# Designing a minibinder against a bacterial outer membrane lipoprotein-sorting protein

Target sequence: MIVLASMARAADGQHQEILKRADEARGNLGGVEWTVSIRSMENGREENRELIVEAKGYNFLATLTAPPKVRQQKLLMVDRNMWFAKPGLRKPVPISARQRLVGGVAYGDIASTNYAEDYAAKALPEEKLAGEVCNVFDLTATTKKATYDRIKYWISRDRGLGIKAEYYTVSGKLLKSATFEYTNVVNYDGADHPFISKMEIIDGVVAENTGTLTFSATKLKQVSDATLDVNLLMSR

Starting binder: QERKEKSEELAQIAQELIEKLKEEFKIAIQQRKTLRENLKSPDGDEENIEELIPILDNQVKQIYEYFQEFIEFMEKKKQ

Folding the sequences together gives this model.
């Protein structure tokens, strides 16, 4: 009993570390800025967005830069709460991270992830994807504010990178799936680290409904407390 | 013992769906309050407020999705 319990606790710590490293490659670092280009296809109609994101841990400020109609709209995430702001509003509008931004892309998809802290992980049998052996996890949300309720997540064992996800409802219906690429590089702790460059989303029912997020101009930076302060959001 | 554990699991799923529904409904209430406050502003621009309608509509759709999931789950449980 004691030996089995100790082995279970050691495995839980290993799973959390695996998820934490995967989160880092998706922006959960001490301060990062990047550009996100979104190309959405829904029911034959294309709709695009461009944003600049400043992230610190799982907190972020995103500023929309294209198309002109949405320029200067802002999305703020602090402590799992989100707000929308735009010029002309007196007060920011609370929003849900799971709510759609455009097509199949949710507000919570555009920036850093926090799966290591927001989910309880259950290991599944290993799988091989495109020649890579993956650790596979069932993730169950531990907070009501998580973007997704259930995630099946494939993490490349050798790279420590999340390369595929399937997102489900509480009752087990597939909402959408995603694949990820990591061809960007950030340098910290004396080494180059892979960083997210692309997320491709496919709707769980209508395969022609897709979303592609391309991440570029990635750089480490200090992100100020003022940037992430909801009380200053409208004064910008 | 096994039947009791399965019944408790199904009840936990149903309760989770209820709690998610409550959270999304709370956000919708806050959104409507904020919209009303922005509409009553002397500096309010109707065009700027019109751009918020899709946000409100999508939040209502999110609520309907959780509600439909709950109904479907409860109907399958009965079968």
């Amino acid at each position: 009993m004691i030996v089995l319990a100790s082995m279970a606790r050691a495995a839980d710590g290993q799973h959390q570390e695996i998820l934490k490293r995967a989160d880092e490659a998706r922006g959960n670092l001490g301060g990062v800025e990047w550009t996100v280009s979104i190309r959405s296809m829904e029911n034959g109609r294309e709709e695009n967005r461009e944003l600049i994101v400043e992230a610190k841990g799982y907190n972020f400020l995103a500023t929309l830069t294209a198309p002109p109609k949405v320029r200067q709209q802002k999305l703020l995430m602090v402590d799992r709460n989100m707000w929308f702001a735009k010029p002309g509003l007196r007060k920011p509008v609370p929003i849900s991270a799971r709510q759609r931004l455009v097509g199949g892309v949710a507000y919570g998809d555009i920036a850093s992830t926090n799966y290591a802290e927001d989910y309880a992980a259950k290991a599944l049998p290993e799988e091989k994807l495109a020649g890579e052996v993956c650790n596979v996890f069932d993730l169950t949300a531990t907070t009501k504010k998580a973007t997704y309720d259930r995630i099946k997540y494939w993490i490349s064992r050798d790279r420590g990178l999340g390369i595929k996800a399937e997102y489900y409802t509480v009752s087990g219906k597939l909402l959408k799936s995603a694949t990820f690429e990591y061809t960007n590089v950030v340098n910290y702790d004396g080494a180059d680290h892979p960083f997210i460059s692309k997320m491709e989303i496919i709707d769980g029912v209508v395969a022609e409904n897709t979303g592609t997020l391309t991440f570029s101009a990635t750089k480490l930076k200090q992100v100020s407390d003022a940037t992430l302060d909801v009380n200053l959001l409208m004064s910008r | 013992q096994e039947r009791k554990e399965k019944s408790e699991e199904l009840a936990q799923i149903a309760q989770e769906l209820i709690e998610k529904l409550k959270e999304e409904f709370k956000i919708a209430i806050q959104q409507r309050k904020t919209l009303r406050e922005n509409l009553k502003s002397p500096d309010g621009d109707e065009e700027n407020i019109e751009e918020l309608i899709p946000i409100l509509d999508n939040q209502v759709k999110q609520i309907y999705e959780y509600f439909q999931e709950f109904i479907e789950f409860m109907e399958k449980k009965k079968q």

Every structure and outcome here is a computational prediction, and none comes from an assay.

## Around the target's R98

Q: In trial 1, which way do the binder changes Y66H and E69Q push predicted binding?

A: Downward from the baseline, the best design so far. On the second helix, Y66 hydrogen-bonds to the target's R98 and D149, while H66 finds no steady partner. E69 bonds to the target's T169, S171 and nearby backbone; Q69 keeps only T169. Either loss could be responsible.

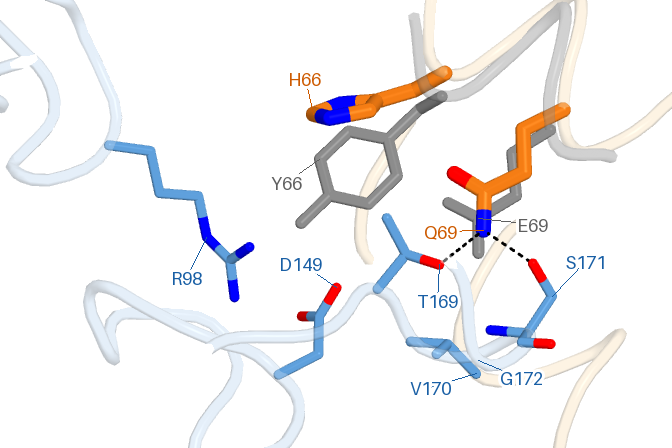
Y66H and E69Q near the target's R98, D149 and T169 to G172, with old side chains gray, new ones orange and target residues blue. Each close-up shows one of several predicted models, with close polar atoms joined by dashes; a bond that most other predictions lack is treated as absent in the text.

Q: Do E24Y and N58S, in trial 2, do anything to predicted binding?

A: Yes, they weaken it. On the first helix, E24 hydrogen-bonds to the target's S96 and forms a salt bridge with R98; uncharged Y24 only grazes them. Shortening N58 to serine also loosens contact with the target's Q99 and R100.

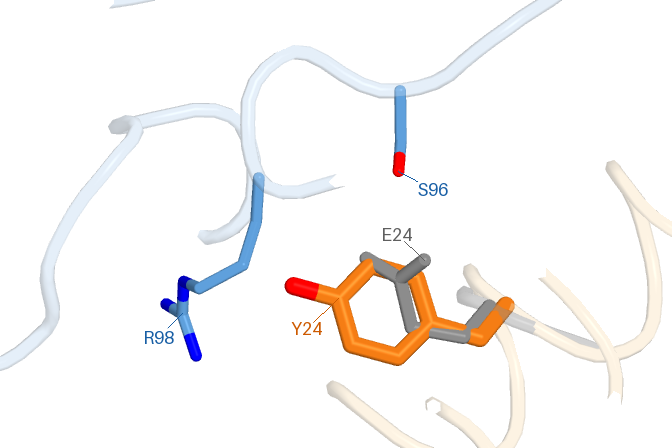
E24Y beside the target's S96 and R98.

## The hydrophobic patch and its edges

Q: Were the binder to carry E24V and L52W, as in trial 3, how would it be expected to fare?

A: Likely worse than the baseline. V24 has no polar group to offer and loses steady contact. L52 nestles among the target's F84, L89 and V93, but W52 keeps only V93, so the larger ring may fit poorly.

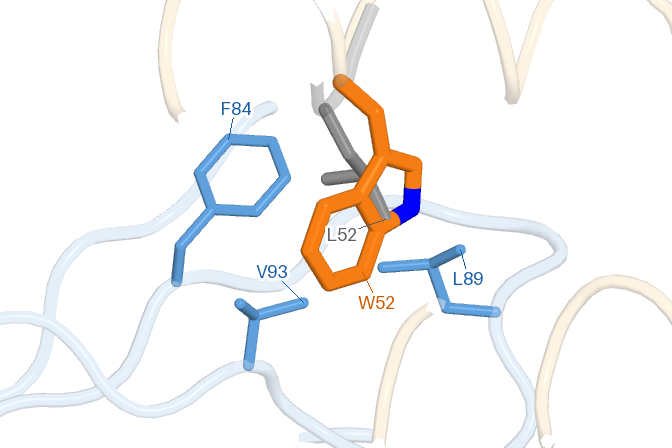
L52W with the target's F84, L89 and V93.

Q: Where do E19Q and Q31R send predicted binding in trial 4?

A: Sharply downward. Yet Q19 gains a hydrogen bond to the target's K144, and R31 keeps Q31's contacts with the target's V93 and P94 while adding a bond to Q99. These local contacts don't explain the drop. Elsewhere, the binder's E24 and Y66 lose links to the target's R98 and D149, respectively. Added positive charge may suit this basic surface poorly.

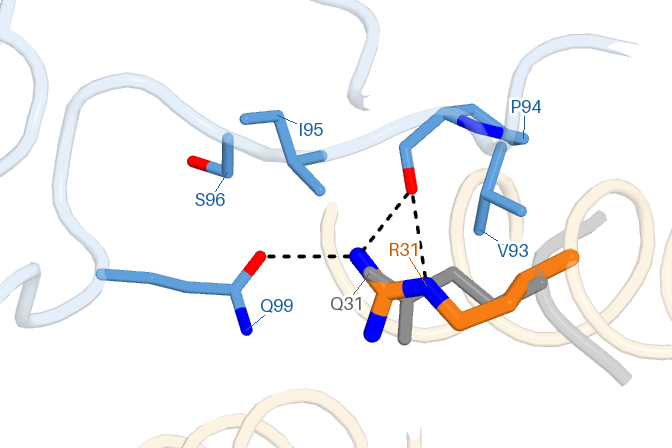
Q31R beside the target's V93 to S96 and Q99.

Q: Do I27L and N48D make any predicted difference in trial 5?

A: Not really, so the starting design remains the baseline. L27 lies against the target's I95 and S96, as I27 does, and adds P94. D48 replaces N48's hydrogen bond to the target's K86 with a salt bridge. Both seem to preserve the old residue's role.

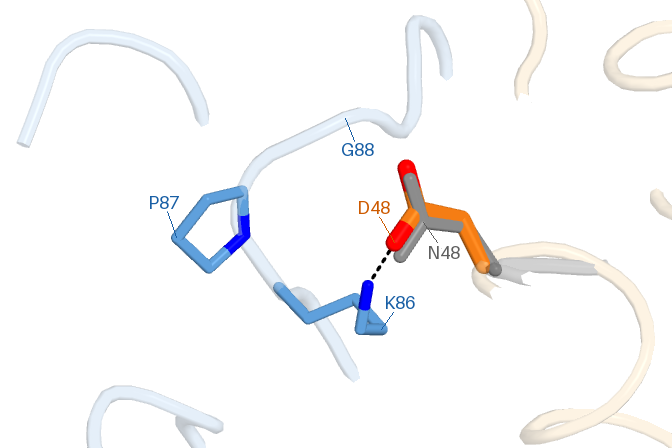
N48D near the target's K86, P87 and G88.

## Near the target's K144 and D149

Q: How would a binder with K20E and Y66F compare in trial 6?

A: It is predicted to bind less well than the baseline. K20 forms a salt bridge with the target's D149, whereas E20 sets like charges side by side. F66 still touches the target's R98 but lacks the hydroxyl for Y66's hydrogen bonds. Both are plausible costs.

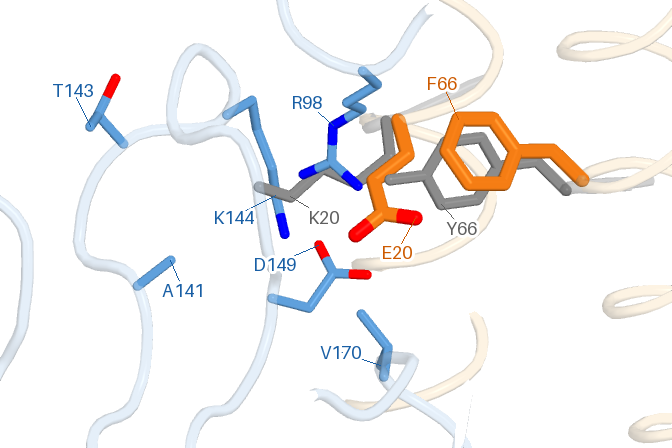
K20E and Y66F around the target's R98, K144 and D149.

Q: In which direction do K20N and E51T move predicted binding in trial 7?

A: Upward, and this pair enters the baseline. K20 pairs with the target's D149 but sits close to its positive R98. Neutral N20 hydrogen-bonds to R98, K144 and D149, suggesting that an amide suits these mixed charges. T51 gives up E51's salt bridge to the target's K86, but stays against it and reaches F84. Neither change can be credited alone.

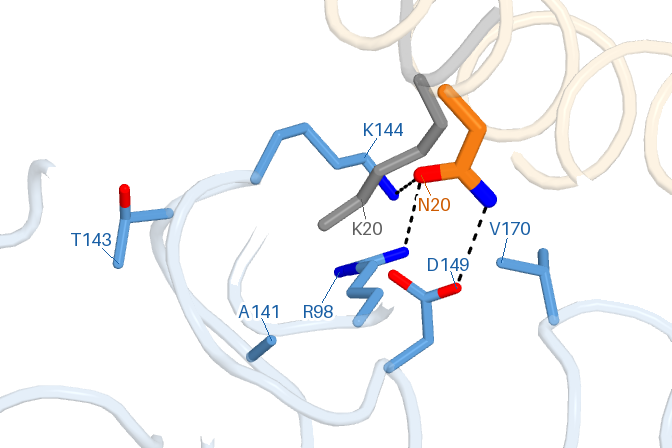
K20N among the target's R98, K144 and D149.

Q: Does trial 8, with E16W and Q30M, alter predicted binding?

A: Not appreciably, and neither change is kept. W16 trades E16's salt bridge with the target's R150 for contact with T140 and A141 and a hydrogen bond to D149. M30 touches the target's P94, just as Q30 does. The binder's N20 loses its bonds to the target's R98 and K144, so gains and losses may cancel.

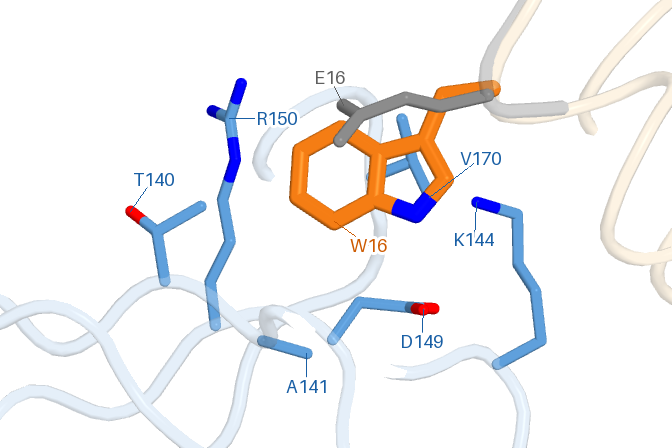
E16W with the target's T140, A141, D149, R150 and V170.

## The target's loops at K86 to K91 and T169 to S171

Q: If the binder carried N48S and E69S, in trial 9, how would it be expected to do?

A: Probably worse than the baseline. N48 hydrogen-bonds to the target's K86 and the backbone of G88, while E69 holds the target's T169 to S171. Each serine only brushes its loop, apparently too short to make those bonds.

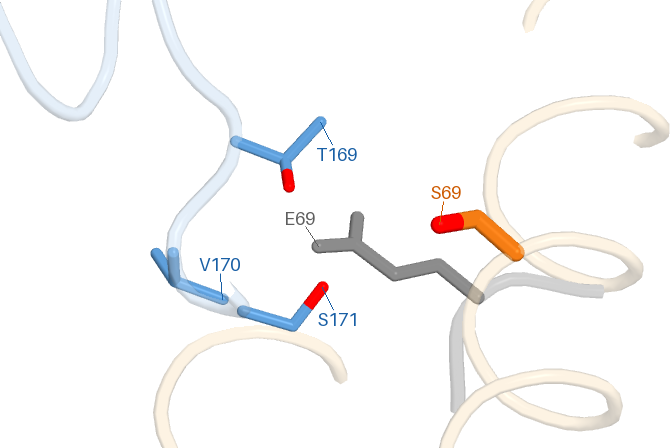
E69S beside the target's T169, V170 and S171.

Q: Which way do N38E and G44P shift predicted binding in trial 10?

A: Upward, and both join the baseline. N38 touches the target's L89 and K91 and bonds to the backbone of R90 and K91, yet E38 has no steady contact. Neither does position 44, in the binder's connecting loop, before or after. The binder's E47 and Q62 gain contact with the target's K86 and R98, respectively, but the contacts give no clear explanation. Proline may stiffen the loop, or glutamate may favor the basic surface from a distance.

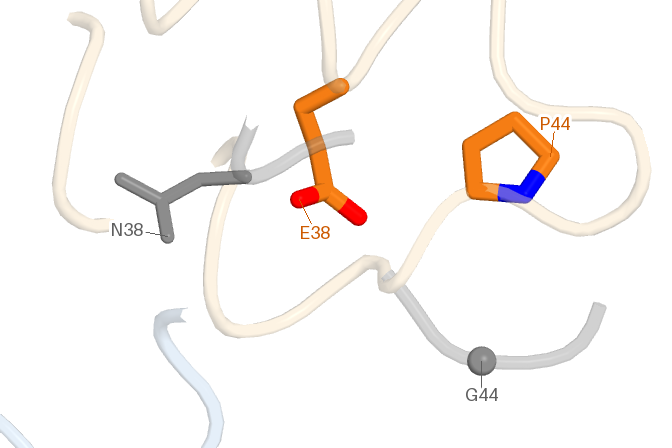
N38E and G44P, with the old binder laid onto the new pose and no target residue close enough to draw.

## Beside the target's K86, Q99 and R100

Q: Do E47D and N58E have any predicted effect in trial 11?

A: Hardly any, and the baseline stands. D47 forms a salt bridge with the target's K86, which E47 merely touches; such bridges often add little when exposed to water. By now N58 only skims the target's Q99 and R100, as does E58.

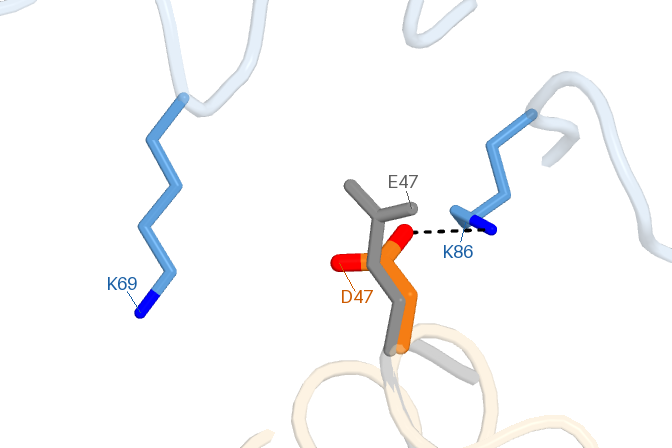
E47D with the target's K69 and K86.

Q: How is the binder predicted to fare with D43E and N58E in trial 12?

A: Likely on par with the baseline, which is retained. Neither acid at loop position 43 has a steady target partner, and E58 again stays on the fringe of the target's Q99 and R100.

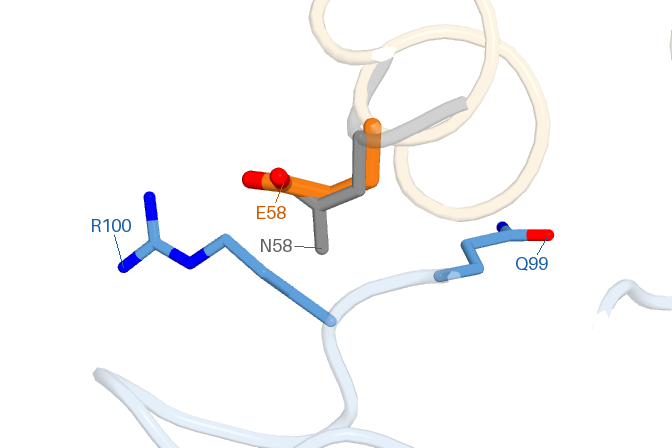
N58E near the target's Q99 and R100.

Q: In trial 13, where do N48F and Q62V take predicted binding?

A: Downward. F48 rests against the target's L89 and V93 but cannot make N48's hydrogen bonds to K86 and G88. V62 touches the target's Q99 instead of R98. With aspartate tolerated at 48, and serine and phenylalanine both in designs predicted to be weaker, a polar group that reaches K86 seems useful.

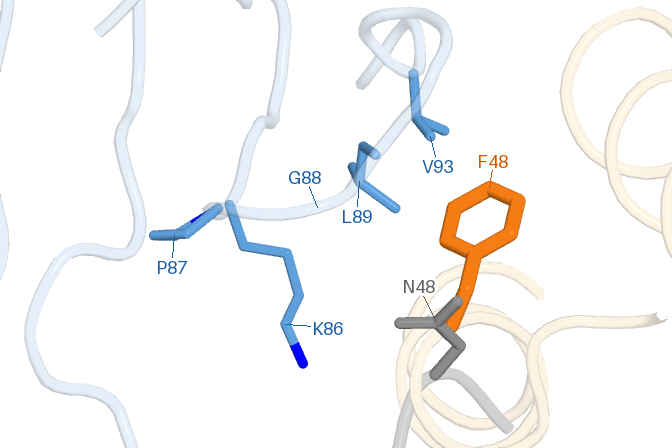
N48F with the target's K86 to L89 and V93.

## Around the target's T169 and S171

Q: Do T34L and E69D change predicted binding in trial 14?

A: Not really, and neither is adopted. L34 sits more fully against the target's K91 and V93 than T34 does. D69 loses E69's bonds to the target's backbone but retains those to T169 and S171, which may be enough.

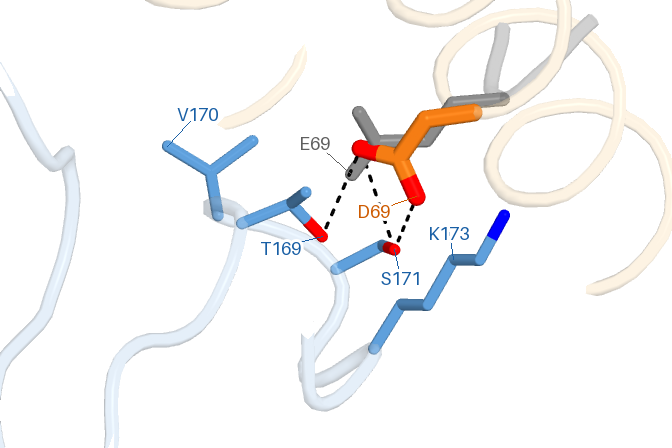
E69D beside the target's T169 to S171 and K173.

Q: Were the binder given Q59L and E69D in trial 15, how would its predicted binding compare?

A: Likely level with the baseline, which stays. L59 leans on the target's Q99 as Q59 does. D69 again bonds to the target's T169 and S171, and now touches K173. Unlike glutamine and serine, both acids maintain the bond to S171.

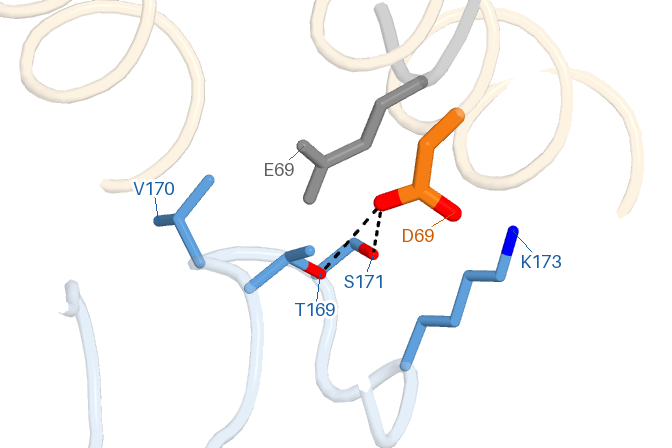
E69D with the target's T169, V170, S171 and K173.

## What the target wants

The best design comes from trial 10. It carries K20N, N38E, G44P and E51T and is predicted to bind better than the start, with a confidently modelled interface.

Final binder: QERKEKSEELAQIAQELIENLKEEFKIAIQQRKTLREELKSPDPDEENIETLIPILDNQVKQIYEYFQEFIEFMEKKKQ

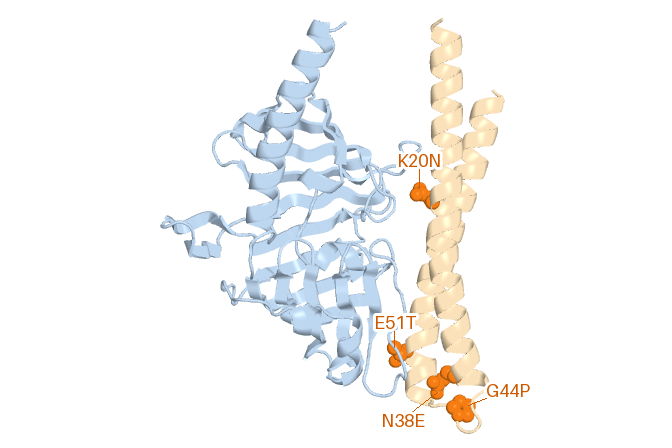
The final complex, with the target pale blue, the binder pale orange and side chains that differ from the start as orange spheres.

Because changes come in pairs, preferences at single positions are inferences. The predictions favor medium-sized hydrophobic residues along both helices: the binder's I13 and L17 against the target's V170, isoleucine or leucine at 27 against P94 to S96, and L52 and I55 over the patch of F84, L89 and V93.

Around these, they favor polar side chains with the right reach. The binder's N20 sits among the target's R98, K144 and D149, and its E24, Q31 and Y66 bond to the target's S96, P94 backbone and R98, respectively. Position 48 takes asparagine or aspartate for the target's K86, and 69 takes either acid for T169 and S171. T51 accompanies N20 in one predicted gain, and E38 and P44 share the other without steady target contact.

The predictions disfavor designs that strip hydrogen bonds from 24, 48, 66 or 69, put an acid at 20 or place tryptophan at 52. Above all, they count against E19Q combined with Q31R, a reminder that new contacts need not mean stronger predicted binding.